# Around a Lone Phenylalanine: Designing a Minibinder for a BlaI/MecI/CopY-Family Regulator

The site we targeted had only one phenylalanine, and the starting design crowded around it. Four side chains from one binder helix touched that ring, with small greasy residues of the target on either side. Farther along, the surface turned charged, with several glutamates and a pair of arginines.

The target was a BlaI/MecI/CopY-family transcriptional regulator from Bradymonadaceae, possibly one domain of it. The best-known members of this family repress antibiotic-resistance genes. The binder was a 63-residue protein with three helices. Nothing here was measured: the structures are models, and every verdict on binding was calculated.

Target sequence: MNADVSHLGELEMTVLEYVWEHGESDVKSAHRAFGEERGITHNTVQSTFKRLWTKKLLSRHKKGHAYIYSQRVDRRELTELLVGELVAETDMHVALEAFVNLADRAGAGTLDALEALIAAKRQASDESQ

Starting binder sequence: DDEEDEDEDDENLTPSQRLRRFRRKLRILARLLKKDDSPDAAIYRIFYKVFANNPGFLASIAA

Structure prediction before any mutation:
């Protein structure tokens, strides 16, 4: 169940955001909504939906002759996956040290918010697995 | 040449390709955070600033 966020493009994000806003979509509806005015072909929108499905960022089911796509990952989940990838691609100790320094400078409550997030994440991991 | 990242294999990326992918992820992260007004997003905005505002991290990615 691994969503692939290593290689996201701008049109892929446009499609994701459209699906997040509308719940579900077929390719025809999305192409009409944003593709036509941007000069993007139906086939290009179709391949973008398929790529997102292959990357496990969208789910799909067949309705008649068309696939209906829905979100598999929401905005917050994608944000979390991206931050995780960015941290993994750098020296994690250096990144975390810089993060703590910036959080401390951002205000007194920011470190407390960080502690609360860490505690909540650890509790969720213990309970869900 | 000036071709996009064609390699789908992360294990053999050049330093330029790694840096390009990293910057793309930062742009996507910024786009996500722009539309997230929740208090919980504040932590992720600080992560964004860590990566975006520190040329040393970009240099270490390229190394």
């Amino acid at each position: 169940m691994n969503a692939d966020v290593s290689h996201l493009g701008e049109l892929e994000m446009t499609v994701l955001e459209y699906v997040w806003e509308h719940g579900e979509s077929d390719v025809k509806s999305a192409h009409r909504a944003f593709g036509e005015e941007r000069g993007i072909t139906h086939n290009t929108v179709q391949s973008t939906f398929k790529r997102l499905w292959t990357k496990k960022l969208l789910s799909r089911h067949k309705k008649g002759h068309a696939y209906i796509y829905s979100q598999r990952v929401d905005r917050r989940e994608l944000t979390e996956l991206l931050v995780g990838e960015l941290v993994a691609e750098t020296d994690m100790h250096v990144a975390l040290e810089a993060f703590v320094n910036l959080a401390d400078r951002a205000g007194a409550g920011t470190l407390d918010a960080l502690e609360a997030l860490i505690a909540a994440k650890r509790q969720a991991s213990d309970e869900s697995q | 040449d000036d071709e996009e990242d064609e390699d789908e294999d992360d294990e053999n990326l050049t330093p330029s390709q790694r840096l390009r992918r990293f910057r793309r992820k930062l742009r996507i992260l910024a786009r996500l955070l722009k539309k997230d007004d929740s208090p919980d997003a504040a932590i992720y905005r600080i992560f964004y600033k860590v990566f975006a505002n520190n040329p040393g991290f970009l240099a270490s990615i390229a190394a």

The phenylalanine was the target's Phe99, held by the binder's Ile43, Ile46, Phe47 and Val50. The binder's helix 1 ran along the charged stretch, where Arg31 paired with the target's Glu10 and Glu17. Each step made several substitutions at once and was compared with the best design so far. Only a step that improved on it was carried forward.

## The greasy patch around Phe99

Step 1 put glutamine in place of Arg21, valine in place of Ile46 and valine in place of Ile61. In helix 2, Ile46 packed on the target's Phe99, Leu102 and Ala103. Arg21 and Ile61, in helices 1 and 3, only grazed the target. Predicted affinity stayed about the same, so the starting design remained the best. Val46 kept all three of the old contacts, probably because valine is also compact and apolar.

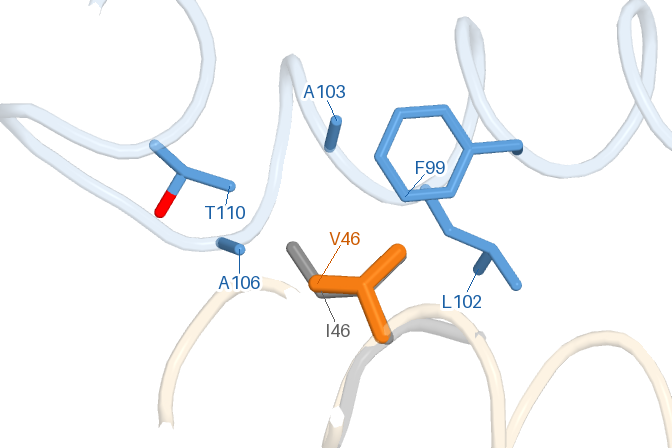
Valine in place of the binder's Ile46, with the old side chain in gray, the new one in orange, and the target's Phe99, Leu102, Ala103, Ala106 and Thr110 in blue. Only one of the repeated predictions is pictured each time, with dashes for its possible hydrogen bonds; a bond that most other predictions lack is treated as absent in the text.

Step 2 combined phenylalanine in place of Tyr44, histidine in place of Phe47 and glutamate in place of Ile61. Tyr44 had packed on Arg76, Thr79, Glu80 and Val83 of the target and hydrogen-bonded to Glu80. Phe47 had packed on Val83, Val87, Leu96 and Phe99. The modelled interaction became much weaker, and nothing was kept. The binder shifted in the model, and none of the three new side chains held a lasting contact. A polar histidine probably suited the greasy patch poorly, though the step could not separate it from its partners.

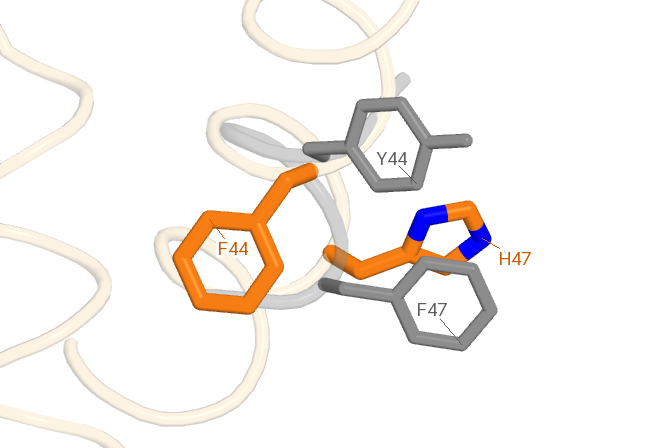
Histidine in place of Phe47 and phenylalanine in place of Tyr44, with the old binder laid onto the new pose and no target residue close enough to be drawn.

## The charged stretch: Glu10, Glu17 and Arg76

Step 3 turned to charge, with phenylalanine in place of Arg31, asparagine in place of Asp36 and glutamate in place of Asp40. Arg31 in helix 1 formed salt bridges with the target's Glu10 and Glu17, hydrogen-bonded to Thr14 and to the backbone of Glu10, and packed on Met13. Asp36, in the loop after helix 1, and Asp40, in helix 2, both paired with Arg76. Predicted affinity decreased. Phe31 still packed on Met13 and Glu17, but both links to Arg76 were gone. Phenylalanine has no charge to offer the two glutamates, which likely contributed.

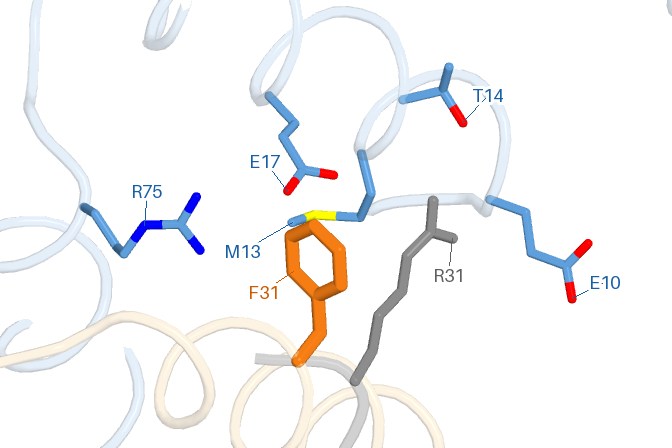
Phenylalanine in place of Arg31, near the target's Glu10, Met13, Thr14, Glu17 and Arg75.

Step 4 placed proline at Ile46, isoleucine at Phe51 and lysine at Phe57. Ile46 touched Phe99, Leu102 and Ala103 as before; Phe51 in helix 2 packed on Leu86, Val87 and Thr90; Phe57 in helix 3 packed on Val94 and Ala95. The modelled interaction got weaker. Pro46 now touched Arg105 instead, Ile51 kept only Thr90, and Lys57 kept only Val94. A charged lysine was probably a poor match for the apolar Val94 and Ala95, but the loss was shared among three changes.

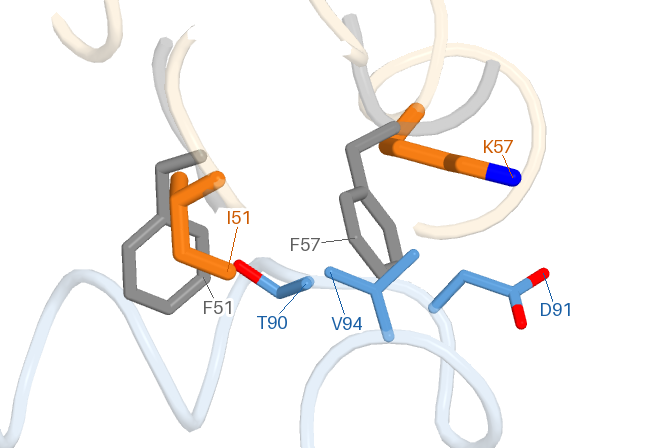
Lysine in place of Phe57 and isoleucine in place of Phe51, with the old binder laid onto the new pose, near the target's Thr90, Asp91 and Val94.

Step 5 brought glutamine in place of Leu29, valine in place of Asp40 and threonine in place of Ile61. Leu29 in helix 1 packed on the target's Val83, Asp40 paired with Arg76, and Ile61 brushed Glu89. Predicted affinity decreased sharply. The model gave no reliable placement for this variant, so its new contacts could not be read. A polar glutamine facing Val83 may have been part of the problem.

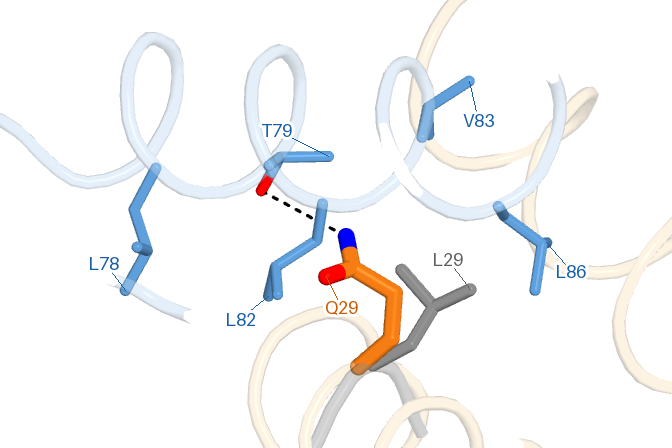
Glutamine in place of Leu29, near the target's Leu78, Thr79, Leu82, Val83 and Leu86.

Step 6 used three aromatics: tyrosine in place of Arg31, tryptophan in place of Leu32 and tyrosine in place of Asp36. Arg31 and Asp36 still had their salt bridges, and Leu32 in helix 1 packed on the target's Met13, Trp20, Leu78 and Thr79. The modelled interaction weakened. Trp32 actually reached more residues, adding Leu16 and Glu17, while Tyr36 packed on Arg76. Tyr31, however, kept only Met13. The missing positive charge beside Glu10 and Glu17 is a likely factor, and added bulk did not make up for it.

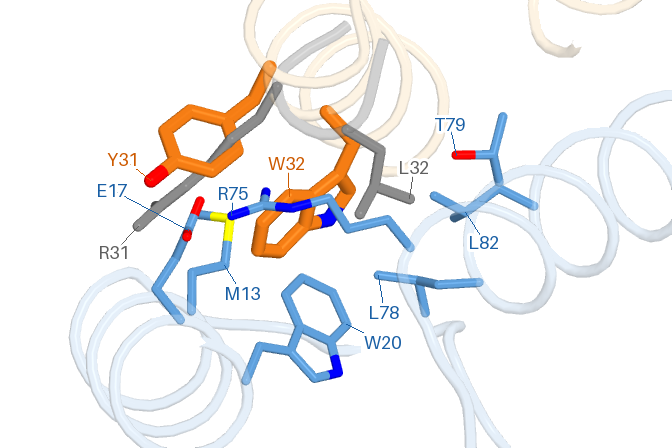
Tryptophan in place of Leu32 and tyrosine in place of Arg31, near the target's Met13, Glu17, Trp20, Arg75, Leu78, Thr79 and Leu82.

## Back along helix 2

Step 7 tried tryptophan in place of Asp40, phenylalanine in place of Ile46 and isoleucine in place of Phe57. The old residues had, in turn, paired with Arg76, packed around Phe99, and packed on Val94 and Ala95. Predicted affinity was about level with the best design so far, which stayed in place. Trp40 barely reached Arg76, Phe46 kept every contact of Ile46, and Ile57 added Thr90 and Ala98. The last two probably held on because they remained apolar.

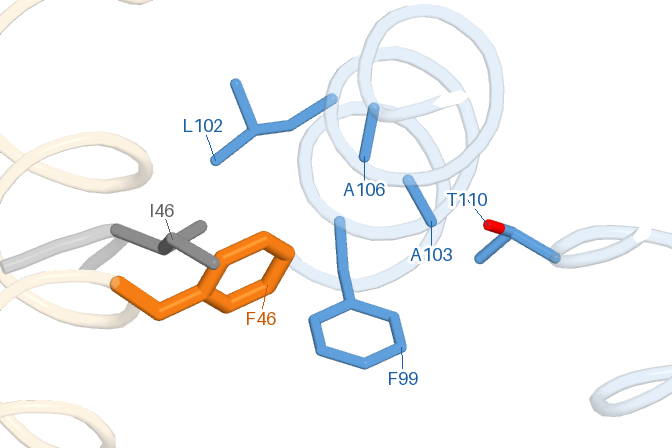
Phenylalanine in place of Ile46, near the target's Phe99, Leu102, Ala103, Ala106 and Thr110.

Step 8 joined leucine in place of Ser38, tyrosine in place of Phe47 and leucine in place of Ile61. Ser38, in the loop after helix 1, hydrogen-bonded to Arg76. Phe47 packed on Val83, Val87, Leu96 and Phe99, and Ile61 grazed Glu89. The modelled interaction became far weaker. The binder's position was too uncertain to give new contacts. Tyrosine's hydroxyl may have been unwelcome in the greasy patch, but the lost serine was an equally open suspect.

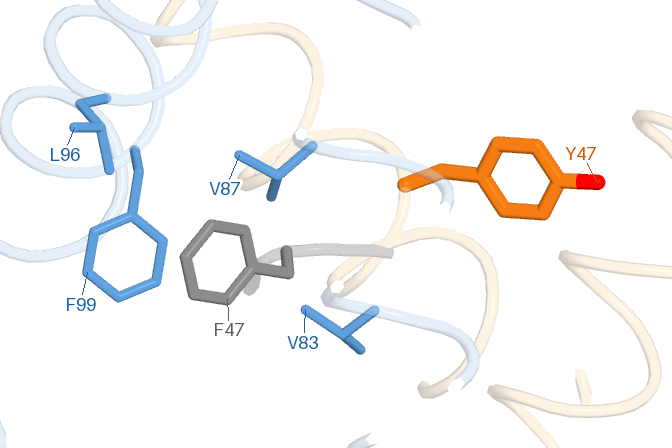
Tyrosine in place of Phe47, with the variant laid onto the earlier design's pose, near the target's Val83, Val87, Leu96 and Phe99.

Step 9 carried asparagine in place of Asp10, glutamine in place of Arg24 and leucine in place of Phe47. Asp10, in the loop before helix 1, made no lasting contact. Arg24 in helix 1 skimmed His7 and Leu8, and Phe47 sat in its usual four-residue patch. Predicted affinity hardly moved, and no substitution was adopted. Gln24 hydrogen-bonded to His7 and to the backbone of Leu8. Leu47 kept only Phe99, yet it was still apolar, which may have been enough there.

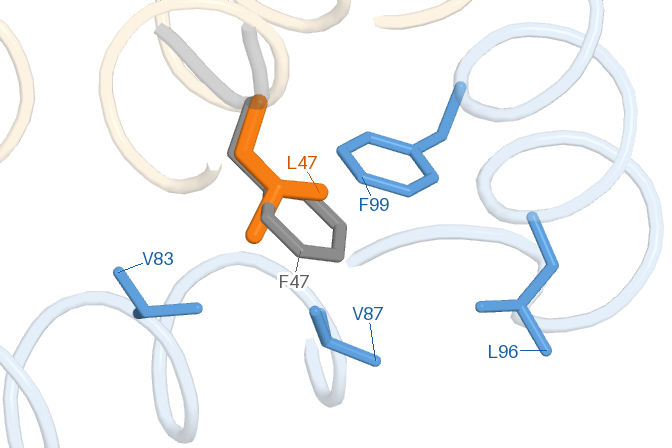
Leucine in place of Phe47, near the target's Val83, Val87, Leu96 and Phe99.

Step 10 set histidine in place of Arg24, phenylalanine in place of Leu33 and leucine in place of Ile43. Arg24 and Leu33, both in helix 1, had only marginal contacts. Ile43 in helix 2 packed on the target's Phe99, Ala113 and Leu114. Predicted affinity dropped a great deal. His24 hydrogen-bonded to the backbone of Leu8, Phe33 found nothing lasting, and Leu43 only brushed Phe99 and Leu117. The weakened grip of residue 43 fits the direction of the result, but the contacts do not account for its size.

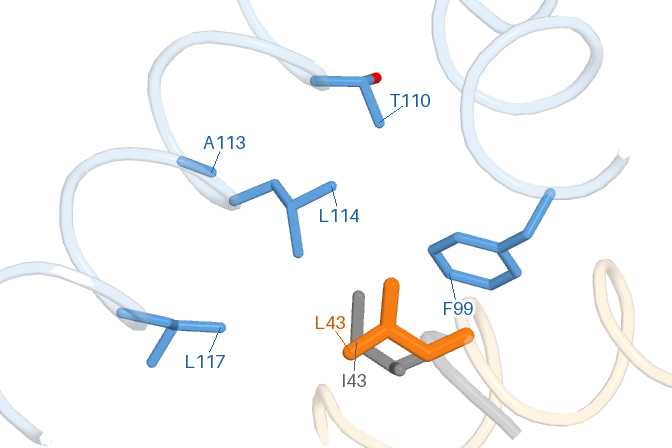
Leucine in place of Ile43, near the target's Phe99, Thr110, Ala113, Leu114 and Leu117.

## The Met13, Trp20 and Leu78 pocket

Step 11 offered phenylalanine in place of Leu26, isoleucine in place of Leu32 and leucine in place of Lys49. Leu26 in helix 1 packed on the target's Leu86, Leu32 filled the space by Met13, Trp20, Leu78 and Thr79, and Lys49 in helix 2 grazed Leu102. The modelled interaction weakened greatly. Phe26 only skimmed Leu86. Ile32 kept Met13 and Leu78, gained Arg75, and lost Trp20 and Thr79. These modest shifts do not explain so large a fall.

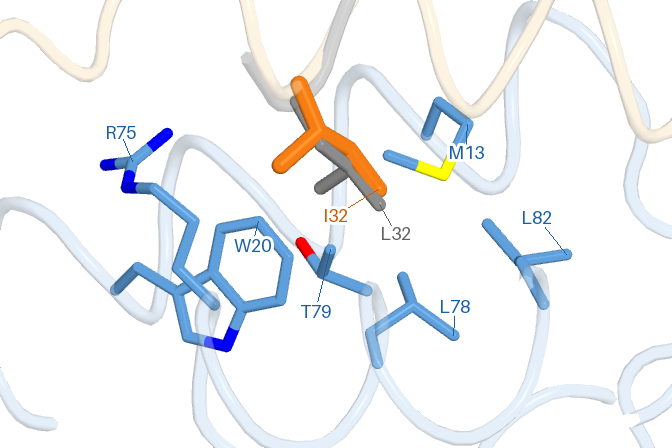
Isoleucine in place of Leu32, near the target's Met13, Trp20, Arg75, Leu78, Thr79 and Leu82.

Step 12 combined tyrosine in place of Lys35, tryptophan in place of Asp40 and tyrosine in place of Ala41. Lys35, at the end of helix 1, lay near Glu17, Glu21 and Arg75; Asp40 paired with Arg76; Ala41 in helix 2 barely met Arg76. Predicted affinity fell steeply. Tyr35 packed on Arg75, while the two new helix 2 side chains held nothing. Tyrosine lacks the positive charge that lysine could offer Glu17 and Glu21, a possible but unisolated cause.

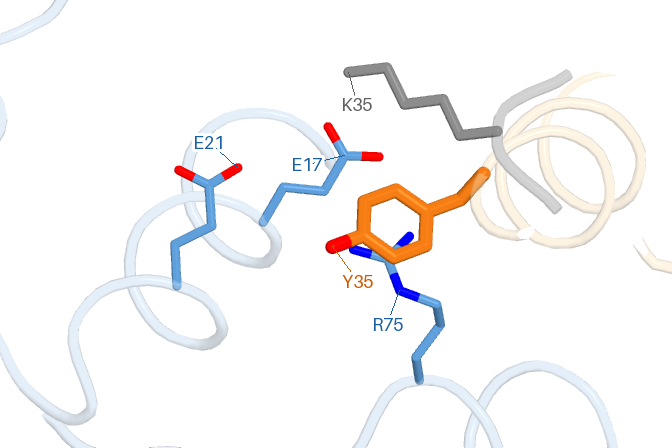
Tyrosine in place of Lys35, near the target's Glu17, Glu21 and Arg75.

## From Glu89 to Ala95

Step 13 brought histidine in place of Phe22, glutamate in place of Asp40 and valine in place of Phe57. Phe22 in helix 1 packed on the target's Leu86, Glu89 and Thr90. Asp40 paired with Arg76, and Phe57 packed on Val94 and Ala95. Predicted affinity increased, and all three substitutions were carried forward. His22 hydrogen-bonded to Glu89, Glu40 sat loosely by Arg76, and Val57 packed on Thr90 and Ala95. A polar side chain beside Glu89 plausibly helped, but the three changes were never separated.

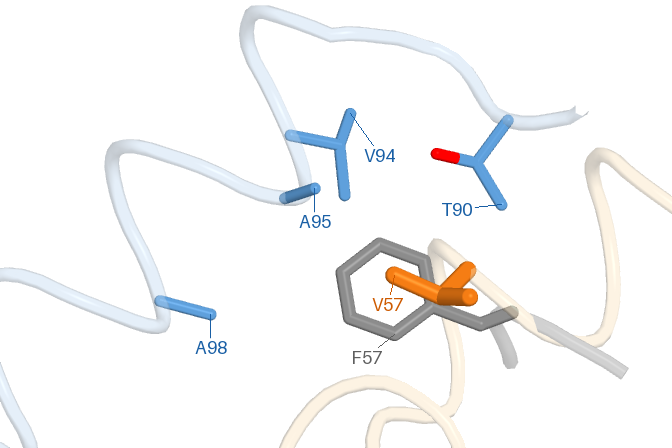
Valine in place of Phe57, near the target's Thr90, Val94, Ala95 and Ala98.

Step 14, built on that design, placed methionine at Arg27, leucine at Ile46 and alanine at Phe47. Arg27 in helix 1 formed a salt bridge with Glu10. Ile46 packed on Phe99, Leu102 and Ala103, and Phe47 now packed on Leu96 and Phe99. Predicted affinity was essentially unchanged, so the step 13 design stood. Met27 only grazed Glu10. Leu46 kept all its contacts and Ala47 kept Phe99, probably because both stayed apolar.

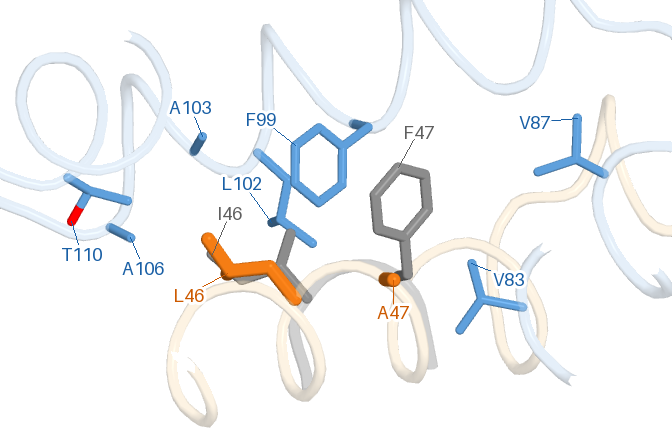
Leucine in place of Ile46 and alanine in place of Phe47, near the target's Val83, Val87, Phe99, Leu102, Ala103, Ala106 and Thr110.

## The Leu8 and Met13 edge

Step 15 tested tyrosine in place of Leu26, arginine in place of Ile28 and glycine in place of Asp36. Leu26 lightly touched Leu86, Ile28 in helix 1 packed on Leu8, Met13 and Leu82, and Asp36 paired with Arg76. The modelled interaction became much weaker. Again the model could not place the binder with any certainty. A long, charged arginine was probably awkward among those three apolar residues, though glycine also gave up a salt bridge.

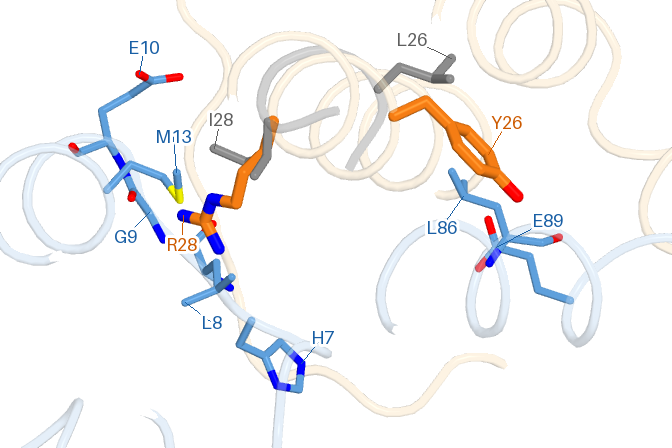
Arginine in place of Ile28 and tyrosine in place of Leu26, with the variant laid onto the earlier design's pose, near the target's His7, Leu8, Gly9, Glu10, Met13, Leu86 and Glu89.

Step 16 put phenylalanine in place of Asp10, isoleucine in place of Leu32 and leucine in place of Ile46. Asp10 touched nothing lasting. Leu32 packed on Met13, Trp20, Leu78 and Thr79, and its backbone hydrogen-bonded to Arg75. Ile46 was still at Phe99. Predicted affinity came out about even, and the step 13 design was retained. Phe10 found no partner, Ile32 packed on Met13, Arg75 and Leu78, and Leu46 matched Ile46. Swapping one apolar side chain for another of similar size likely cost little here.

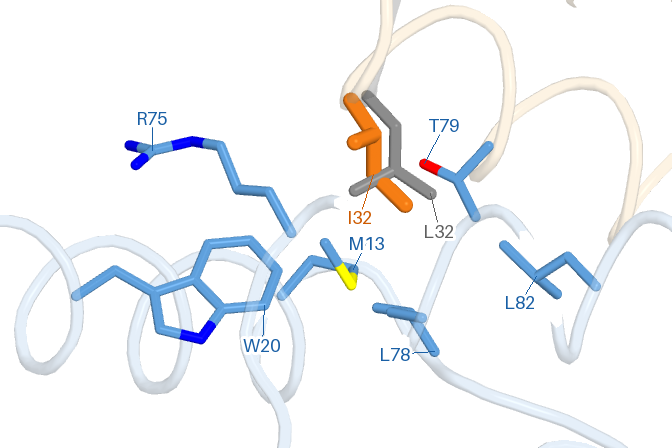
Isoleucine in place of Leu32, near the target's Met13, Trp20, Arg75, Leu78, Thr79 and Leu82.

Step 17 set glutamate in place of Asp2, histidine in place of Ile28 and valine in place of Ile61. Asp2, in the loop before helix 1, had no lasting contact. Ile28 packed on Leu8, Met13 and Leu82, and Ile61 now packed on Thr90. Predicted affinity increased again, and the three substitutions joined the best design so far. His28 kept Leu8 and Met13 and hydrogen-bonded to the backbone of Leu8. That added polar contact may have helped, though Glu2 and Val61, both lightly placed, changed at the same time.

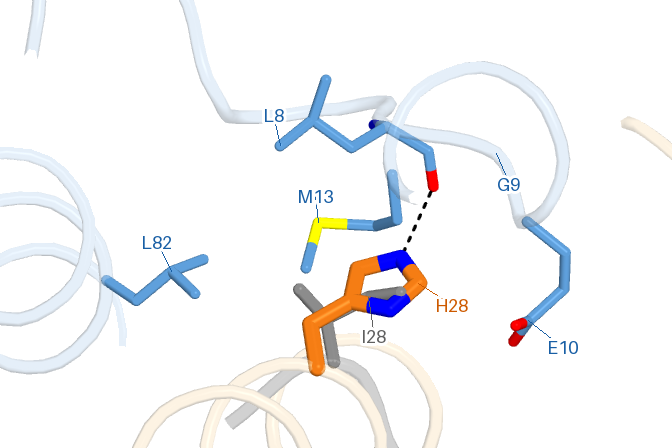
Histidine in place of Ile28, near the target's Leu8, Gly9, Glu10, Met13 and Leu82.

Step 18 tried histidine in place of Glu2, lysine in place of Arg31 and alanine in place of Leu32. Glu2 grazed Glu10, Arg31 held Glu10, Met13, Thr14 and Glu17, and Leu32 filled its four-residue pocket. The modelled interaction weakened severely, without a dependable placement to show new contacts. Lysine preserved the positive charge, so the small alanine, with less to fill the pocket, is one plausible cause.

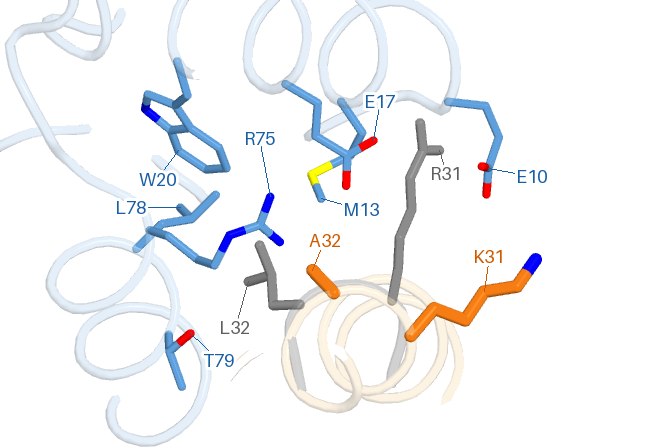
Alanine in place of Leu32 and lysine in place of Arg31, with the variant laid onto the earlier design's pose, near the target's Glu10, Met13, Glu17, Trp20, Arg75, Leu78 and Thr79.

The step 17 design therefore finished as the overall best, with higher predicted affinity than the start. It carried six substitutions: Glu2, His22, His28, Glu40, Val57 and Val61.

Final binder sequence: DEEEDEDEDDENLTPSQRLRRHRRKLRHLARLLKKDDSPEAAIYRIFYKVFANNPGVLASVAA

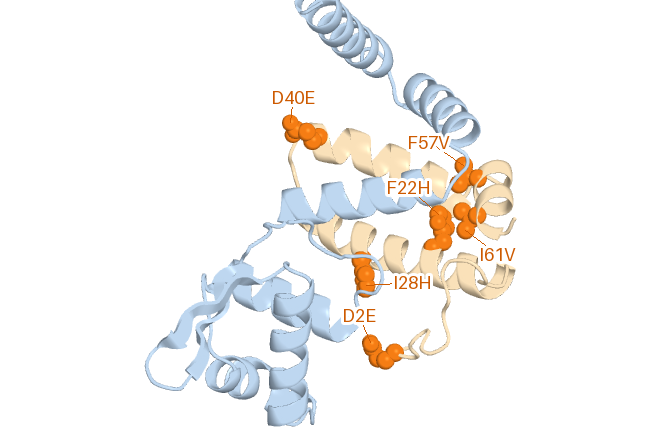
The whole final complex, with the target in pale blue, the binder in pale orange, and the side chains that differ from the start as orange spheres.

## What this target wants from a binder

The predictions favor a greasy helix 2 against Phe99. Position 46 accepted valine, leucine or phenylalanine with little change, while proline appeared only in a weaker combination. Position 47 tolerated leucine and alanine, so a large ring was not essential; histidine and tyrosine there came with large predicted losses, always in company. Keeping isoleucine at 43 is the cautious choice.

On helix 1, they favor arginine at 31, facing Glu10 and Glu17. Phenylalanine, tyrosine and lysine all appeared in weaker designs, though never alone. Position 32 wants an apolar side chain of middling size: leucine served throughout, isoleucine was neutral in one setting but part of a large loss in another, and tryptophan and alanine both came with losses. Leucines at 26 and 29 are also best left alone.

Histidine is worth trying at 22, near Glu89, and at 28, near Leu8 and Met13, since both arrived in steps that raised predicted affinity. Arginine at 28 is better avoided. At 57, valine or isoleucine looks safer than lysine, and at 61, valine safer than glutamate or threonine.

Near Arg76, an acid at 36 is favored, because every replacement came with a loss. Position 40 is less clear: glutamate appeared in both a weaker and a stronger design, and tryptophan in both a neutral and a much weaker one. Above all, the predictions favor matching apolar to apolar around Phe99 and positive charge to the glutamates, and changing the well-packed positions sparingly.